The starting design is a helical minibinder of 83 residues that lays its first helix against VapC, a bacterial ribonuclease, with its third helix touching alongside.

Target sequence: MFTIDASVWVNSFDQREPGHQQSRQLLERLAQGSFPVCLPYLVCVEVAGAVSRTRQNPAQAQAFIAAMRQLPNITFIPLDSALSEQASNLASQYGLRGADAVYAAVALEYGTTLISLDHEHLTRLVGIVPVQSPLTALQNLPAV

Starting design: QLKLKKYSSVERLYLSAYIAAFRSLVKKFAADADDDDDDDDDFEKVLEEFLGKDFAEYFGADNEEYYEEFIEELREIFREARQ

Predicted complex (target, then binder):
């Protein structure tokens, strides 16, 4: 079971970015194999902003996140009072930024591995939750 | 809705975003167009602008088999907007 942060979604849509093909391949493999993915709704806010800046087209950003919400293997997790309390506890305990703590809270609550290309996620969250790059996650998936 | 059911759900994610970009250009072009323009010439102009480096690169190298079907989908979208 996986949690995939905004860096991976944005990277998969930008063919000029290093590693975009691994990000795209991972997302395809997870959907094709119906691997469960749990995402905080925060990811949509982050992706919409990044896509809008990169593509300079707000309608394109909205279409992208609308289509993400239609992916059949994804469960979106609302930032309700329970998740907020868990994230707040992690943030205070480990000195995490707010977004980092929300991703960590989802990963702990749902037993997921966090997939990220964000340097801060890869360094701050190691030792708190399982974290992998898209390439490492592809290597660990079962062969087709 | 995309008519090409052979696309995976993730492929439809990217194509939906590109279709939204195309609709934005059609809307912008329709605001500038006059009533006597040839529809085929107008489609080619909008298509050329849409295919910019990013999107043309996606289809031109690795996804050629879907290209013509997707272009026909864009042509239908263009025709519907001109009604």
């Amino acid at each position: 079971m996986f949690t995939i942060d905004a860096s991976v979604w944005v990277n998969s849509f930008d063919q000029r970015e290093p590693g975009h093909q691994q990000s795209r391949q991972l997302l395809e493999r997870l959907a094709q194999g119906s691997f469960p993915v749990c995402l905080p709704y925060l990811v949509c806010v982050e992706v919409a902003g990044a896509v809008s800046r990169t593509r300079q087209n707000p309608a394109q950003a909205q279409a992208f996140i609308a289509a993400m919400r239609q992916l059949p293997n994804i469960t979106f997790i609302p930032l309700d009072s329970a998740l907020s309390e868990q994230a707040s506890n992690l943030a205070s305990q480990y000195g995490l930024r707010g977004a980092d703590a929300v991703y960590a809270a989802v990963a702990l609550e749902y037993g997921t591995t966090l997939i990220s290309l964000d340097h801060e996620h890869l360094t701050r969250l190691v030792g708190i939750v399982p974290v992998q790059s898209p390439l490492t996650a592809l290597q660990n998936l079962p062969a087709v | 809705q995309l008519k090409l059911k052979k696309y995976s759900s993730v492929e439809r994610l990217y194509l939906s975003a590109y279709i939204a970009a195309f609709r934005s250009l059609v809307k912008k072009f329709a605001a500038d167009a006059d009533d006597d323009d040839d529809d085929d010439d107008d489609f080619e102009k909008v298509l050329e602008e849409f295919l910019g480096k990013d999107f043309a690169e996606y289809f031109g190298a690795d996804n050629e088999e879907y290209y013509e079907e997707f272009i026909e989908e864009l042509r239908e979208i263009f025709r519907e907007a001109r009604q």

Just before the first helix, binder S8 hydrogen-bonds to target E28. Binder V10 rests on target L27 and E28, with binder E11 close to that same acid. Binder L13, Y14, A17 and Y18 cover a largely hydrophobic patch made of target W9, F13, F64, A67 and M68. Binder Y14 also hydrogen-bonds to target S12, and binder A21 meets target Q60. From the third helix, binder D54 forms a salt bridge with target R16, and binder Y58 lies against target Q15 and R24. All the structures and binding outcomes here are computed predictions, not measurements.

The first design combines Y18K and E57D, and the modelled interface deteriorates. Binder Y18 had packed on target F13, while binder E57 only grazed target Q15. The variant has no reliable pose to inspect. Trading an aromatic ring for a charge beside a phenylalanine is a plausible cause, but the two substitutions cannot be separated.

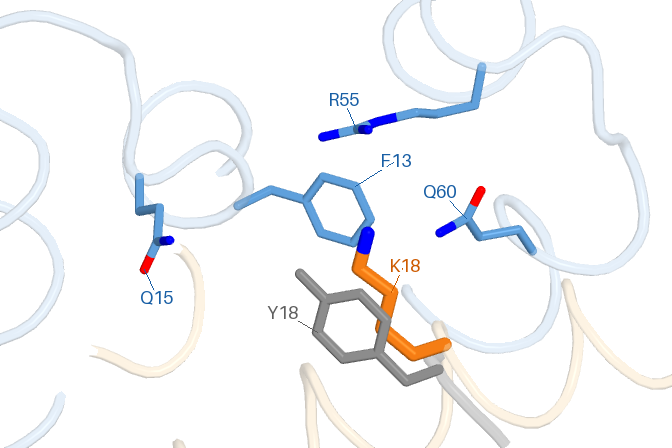
Y18K near target F13, Q15, R55 and Q60, with the old side chain in gray, the new one in orange and target residues in blue. The close-ups each come from a single predicted structure, whose polar contacts are dashed; the text counts only contacts that most of the models share.

With V10I and E11L, the modelled interface improves greatly. The larger I10 keeps the contacts with target L27 and E28 and also reaches target L71. L11 barely meets target R24, but it removes a negative charge from beside target E28. Better packing and less repulsion could both contribute. Elsewhere, binder Y14, Y18 and Y58 gain hydrogen bonds to the target's S12 backbone, R55 and F13 backbone respectively, while the salt bridge from binder D54 and some packing are lost. Both substitutions are carried forward.

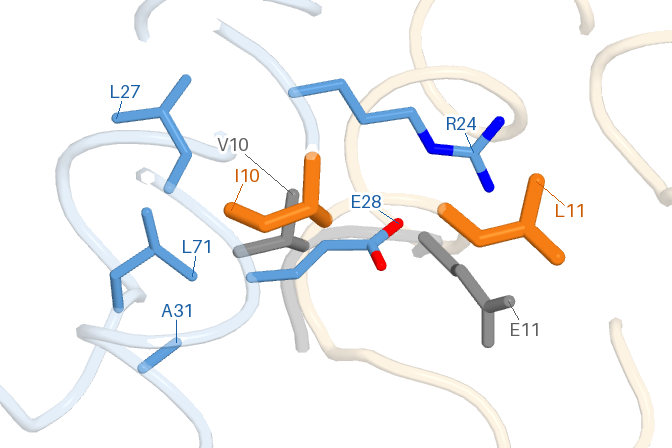
V10I and E11L beside target R24, L27, E28, A31 and L71.

Adding S8D and A20T makes the modelled interface deteriorate sharply, and no dependable pose emerges. An aspartate in place of binder S8 puts an acid where a hydroxyl bonded to target E28. Threonine adds a branched side chain where binder A20 just brushed target A59 and A63. Either could be responsible.

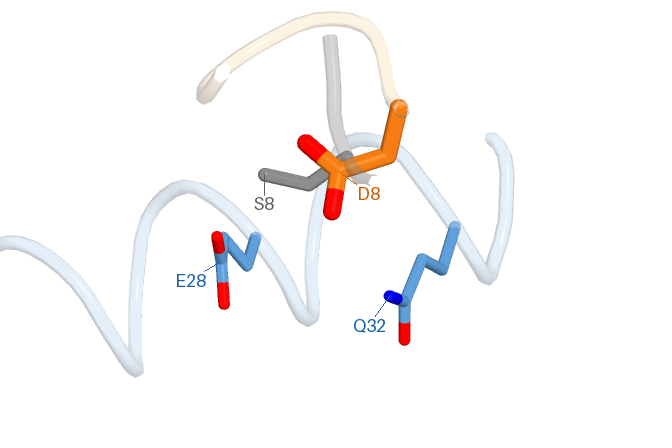
S8D with target E28 and Q32.

L13I together with Y58L also brings a large deterioration. Binder I13 still packs on target F64, A67 and M68, and adds L71. Binder Y58 had packed on target F13 and Q15 and hydrogen-bonded to target F13, R24 and R55, whereas L58 keeps only the packing on Q15. The visible losses point to position 58, though neither substitution is tested alone.

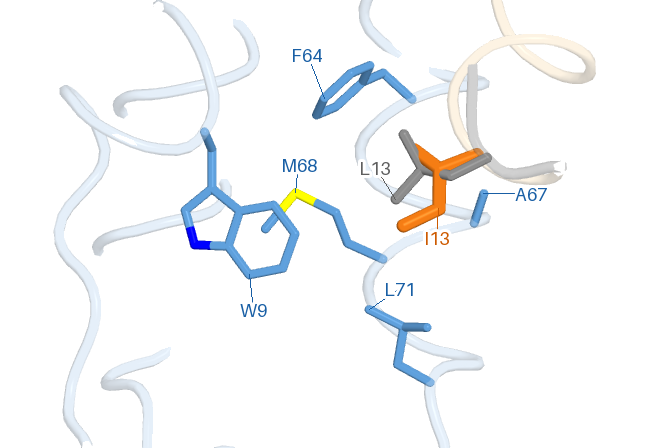
L13I among target W9, F64, A67, M68 and L71.

Y14F alone causes a steep deterioration of the modelled interface. Binder Y14 had packed among target S12, F13, R24 and F64 and hydrogen-bonded to S12, including its backbone. Phenylalanine lacks only the hydroxyl, yet the binder no longer settles into a trustworthy pose, which suggests that this polar group anchors the ring.

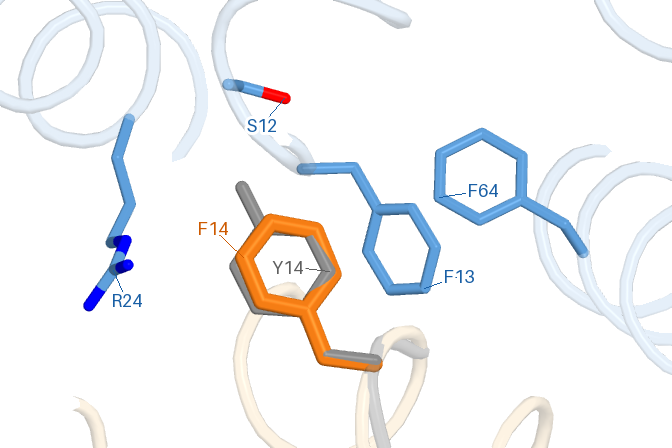
Y14F with target S12, F13, R24 and F64.

The modelled interface deteriorates badly with Y18R. The arginine still packs on target F13, but where the tyrosine hydrogen-bonded to target R55, two positive charges now sit close together. The lost bond and the repulsion probably both count.

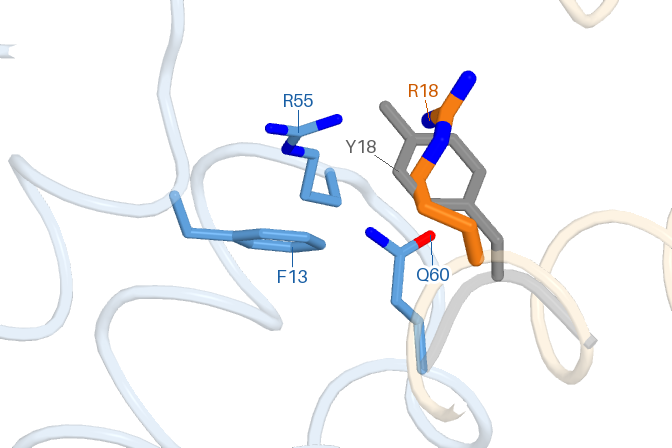
Y18R next to target F13, R55 and Q60.

Next come L13Y and Y58F, with a large deterioration. The first puts a bulky, polar-tipped ring where binder L13 fitted against target F64, A67 and M68. The second removes the hydroxyl from binder Y58, its side chain's means of hydrogen bonding. The pose is too uncertain to show which matters more.

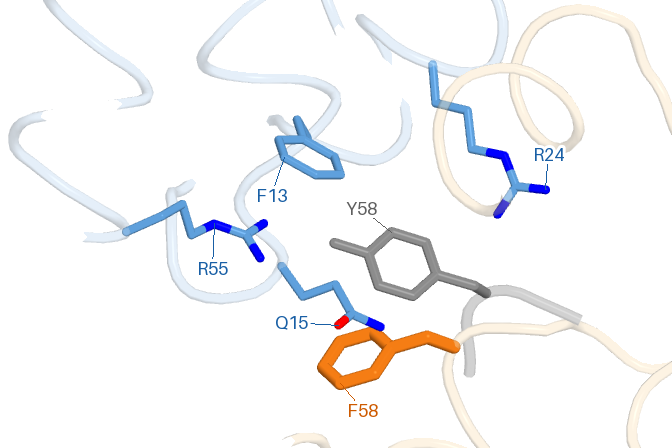
Y58F laid onto the earlier design's pose, with target F13, Q15, R24 and R55.

Under Y14R, the modelled interface deteriorates heavily, with no convincing pose. Arginine can donate hydrogen bonds, but it lacks the ring that lay against target F13 and F64, and it would bring a positive charge near target R24. Taken with Y14F, this suggests that the site needs the ring and the hydroxyl together.

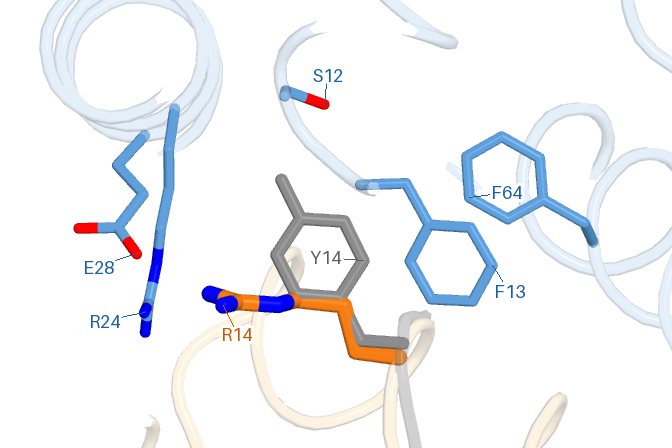
Y14R laid onto the earlier design's pose, with target S12, F13, R24, E28 and F64.

Pairing A17N with A20F leaves the modelled interface much deteriorated. Binder A17 had packed on target F64, and binder A20 lay just within reach of target A59 and A63. Larger side chains on this face may hold the helix away from the target, but there is no reliable pose to confirm it.

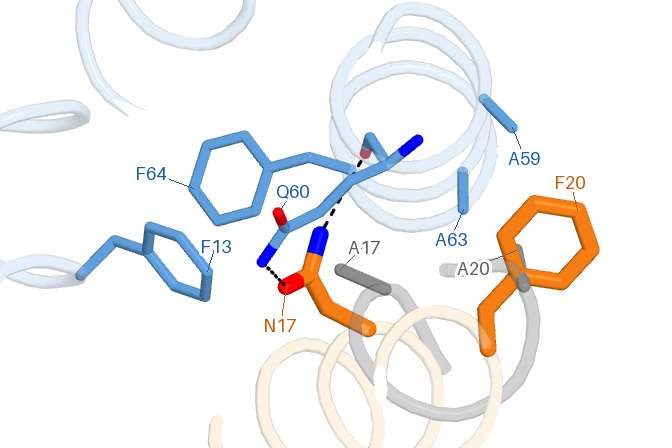
A17N and A20F facing target F13, A59, Q60, A63 and F64.

A large deterioration follows S8A and F55M. Binder A8 cannot make the serine's hydrogen bond to target E28 and has no lasting contact, while binder M55 skims target Q15 much as the phenylalanine did. Binder Y58 also loses its backbone bond to target R24, and some new packing elsewhere does not compensate. The missing serine hydroxyl is the likelier cause, though a change in the binder's own packing at position 55 cannot be excluded.

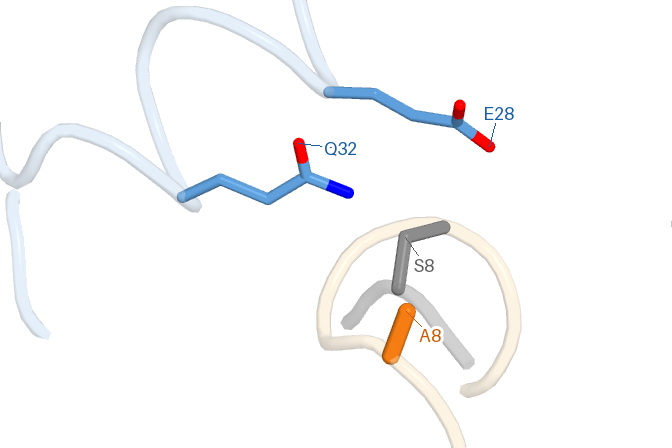
S8A beside target E28 and Q32.

Y18F, on its own, makes the modelled interface deteriorate markedly. The ring still packs on target F13, and binder L13 picks up target W9, but the hydrogen bond to target R55 is gone. Y18R lost that bond too, so the tyrosine hydroxyl appears to be what packing alone cannot replace.

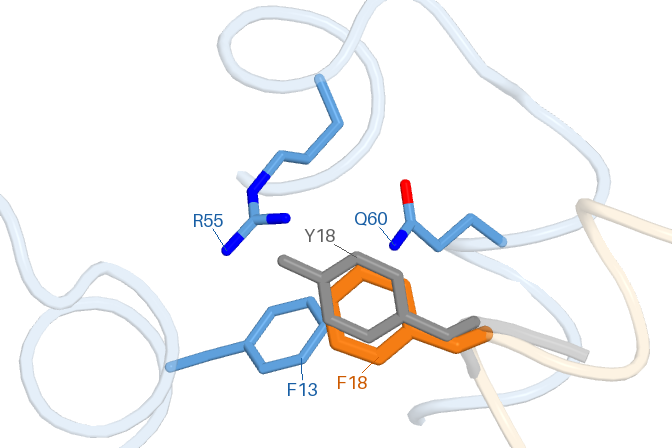
Y18F with target F13, R55 and Q60.

With L13F the modelled interface deteriorates severely, and the binder's placement becomes uncertain. Phenylalanine is hydrophobic like leucine, so the likely difficulty is fitting a broad, rigid ring against target F64, A67 and M68. The earlier design containing L13Y is consistent with that reading.

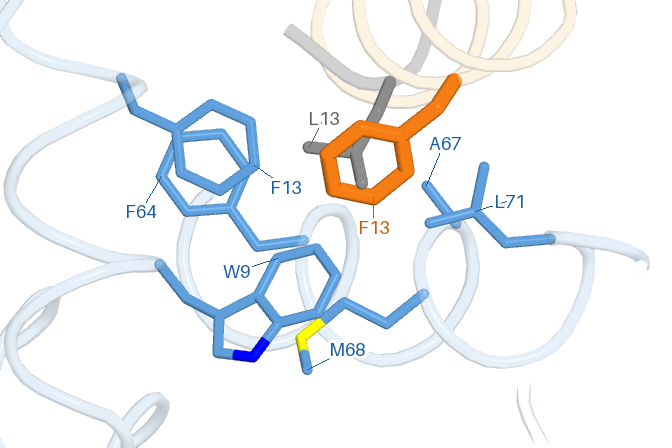
L13F among target W9, F13, F64, A67, M68 and L71.

The design with S24N and Y58W gives a deterioration as well, though a more moderate one. Binder N24 packs on target A59, which the serine hardly reached. Binder W58 keeps the packing on target F13 and Q15 and the backbone bond to target R24, but loses the tyrosine's hydrogen bonds to the target's F13 backbone and R55. Other contacts are both gained and lost. A large ring may preserve part of the tyrosine's role, although the paired substitution clouds that inference.

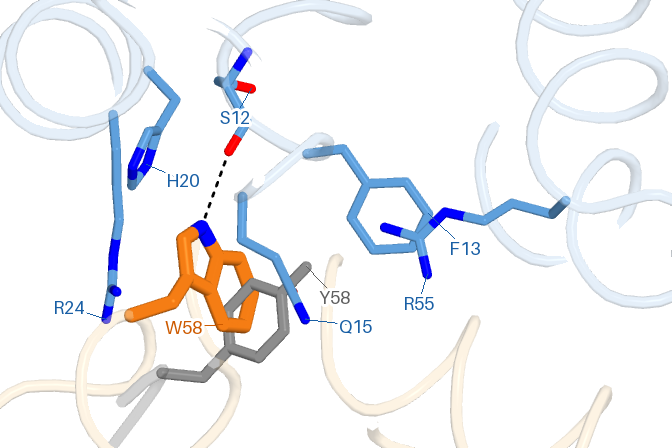
Y58W with target S12, F13, Q15, H20, R24 and R55.

A21L produces a large deterioration in the modelled interface. Binder A21 had packed on target Q60, close enough for its backbone to hydrogen-bond to target N57. With leucine the binder shifts, position 21 loses steady contact, and the bonds from binder Y18 to target R55 and from binder D54 to target Q15 disappear. There seems to be too little room for leucine.

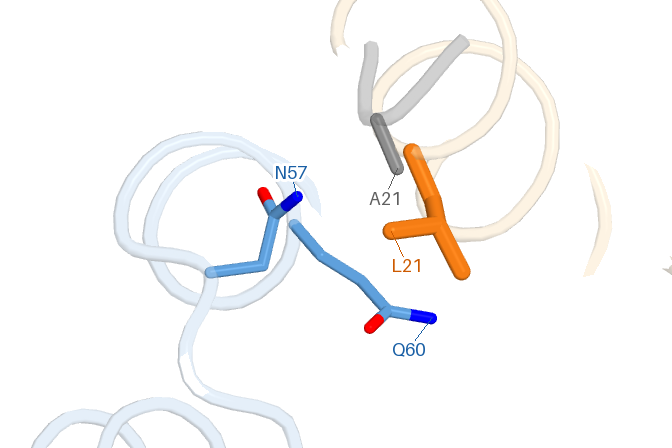
A21L near target N57 and Q60.

The modelled interface deteriorates strongly with S24R. Binder S24 only brushed target N57 and A59, and the arginine finds no stable partner. The pose moves: despite some new packing, binder L13 leaves target F64 and M68, and binder Y14 loses its bond to the target's S12 backbone. A long, charged side chain at this edge apparently disturbs the seating of the whole helix.

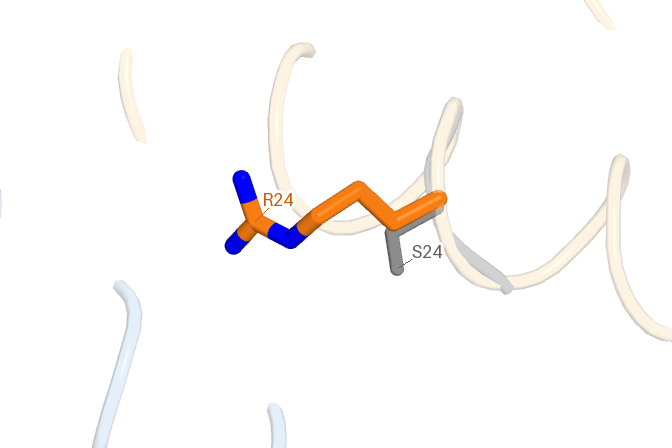
S24R with the old binder laid onto the new pose, where no target residue is close enough to be drawn.

A20G removes just a methyl group, and the modelled interface deteriorates drastically, leaving no credible pose. The alanine's faint contacts with target A59 and A63 hardly explain this. Glycine may weaken the helix, while the threonine and phenylalanine tried here in earlier pairs may have been too bulky.

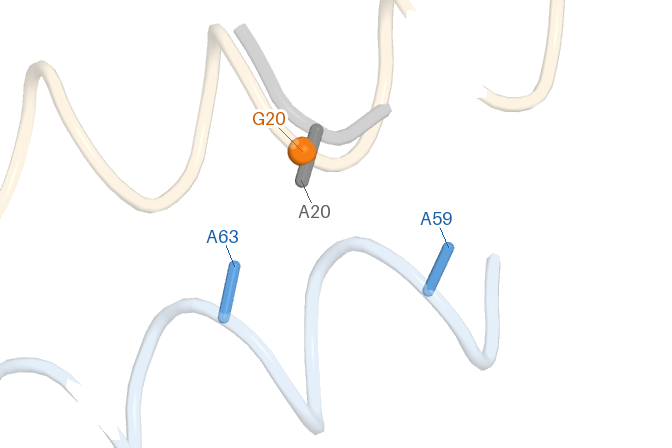
A20G opposite target A59 and A63.

With F50L, the modelled interface improves. Position 50 is in the binder's second helix, and neither side chain makes a steady contact with the target, so contacts do not explain the gain. Leucine may subtly alter how the binder's helices pack together. The substitution joins V10I and E11L in the best design so far.

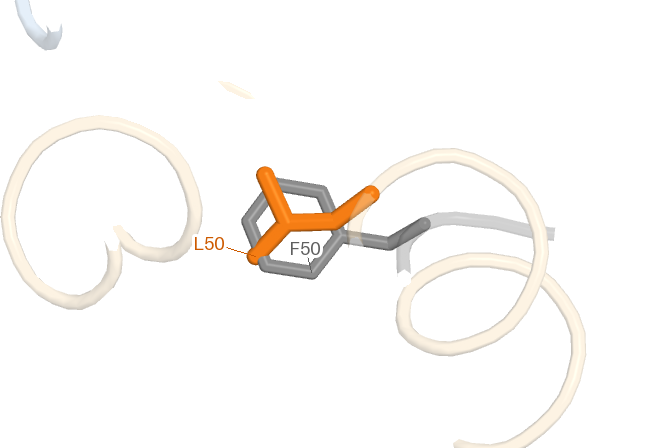
F50L, with no target residue close enough to be drawn.

On that background, A17N and E57G make the modelled interface deteriorate greatly, with no well-defined pose. Asparagine puts a polar amide where binder A17 packed on target F64. Glycine removes binder E57's light contacts with target Q15 and R24 and may loosen the third helix. Both designs containing A17N fare badly, which casts suspicion on it without isolating it.

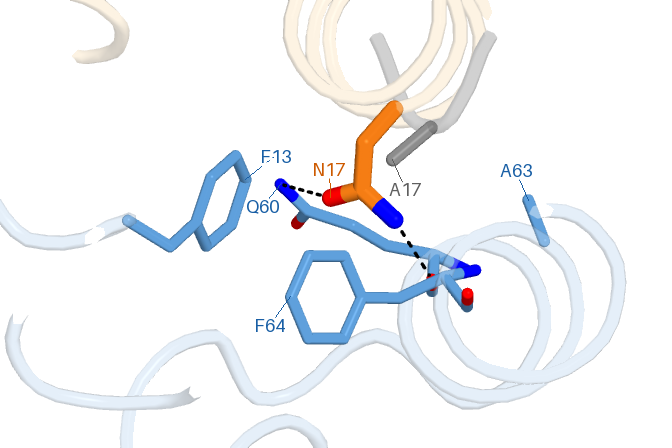
A17N with target F13, Q60, A63 and F64.

S9P improves the modelled interface. Binder S9 only grazed target E28, A31 and L71, whereas proline packs on target A31 and Q32, and the backbones of binder I10 and L11 now hydrogen-bond to target E28. Proline suits the start of a helix, and it may steady this first turn so that its free amide groups face the glutamate. The substitution is kept.

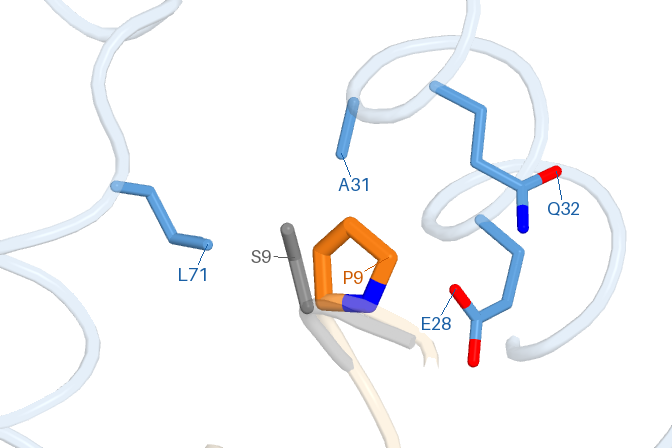
S9P beside target E28, A31, Q32 and L71.

The best design overall therefore carries S9P, V10I, E11L and F50L. Its modelled interface is greatly improved over the start and is predicted with confidence.

Final design: QLKLKKYSPILRLYLSAYIAAFRSLVKKFAADADDDDDDDDDFEKVLEELLGKDFAEYFGADNEEYYEEFIEELREIFREARQ

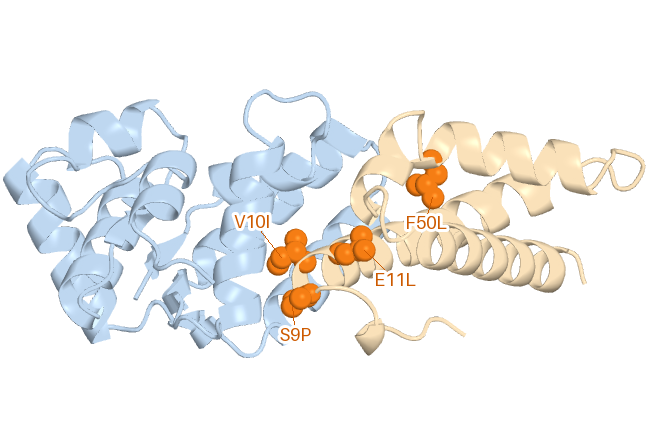
The whole final complex, with the target in pale blue, the binder in pale orange and the side chains that differ from the start as orange spheres.

For this target, the predictions favor a helix whose beginning sits against target E28. That means serine at binder position 8 to hydrogen-bond to the acid, proline at 9 against target A31 and Q32, isoleucine at 10 against target L27 and L71, and an uncharged residue such as leucine at 11. Acidic side chains at 8 or 11 look unfavorable, although that evidence comes from paired substitutions.

Further along, the predictions favor leucine over an aromatic ring at binder position 13, facing target F64, A67 and M68. Tyrosines at binder positions 14 and 18 carry the middle of the interface, packing on target F13 and hydrogen-bonding to target S12 and R55 respectively, and neither tolerates phenylalanine or arginine. Tyrosine also appears preferable at binder position 58, against target F13 and Q15, though it is never replaced alone.

Where the helix runs close to the target, the predictions favor alanine at binder positions 17, 20 and 21 and the small serine at 24. Bulk at 21, arginine at 24 and glycine at 20 are best avoided, as is probably a polar amide at 17. Away from the interface, leucine is favored over phenylalanine at binder position 50, for reasons the contacts do not reveal.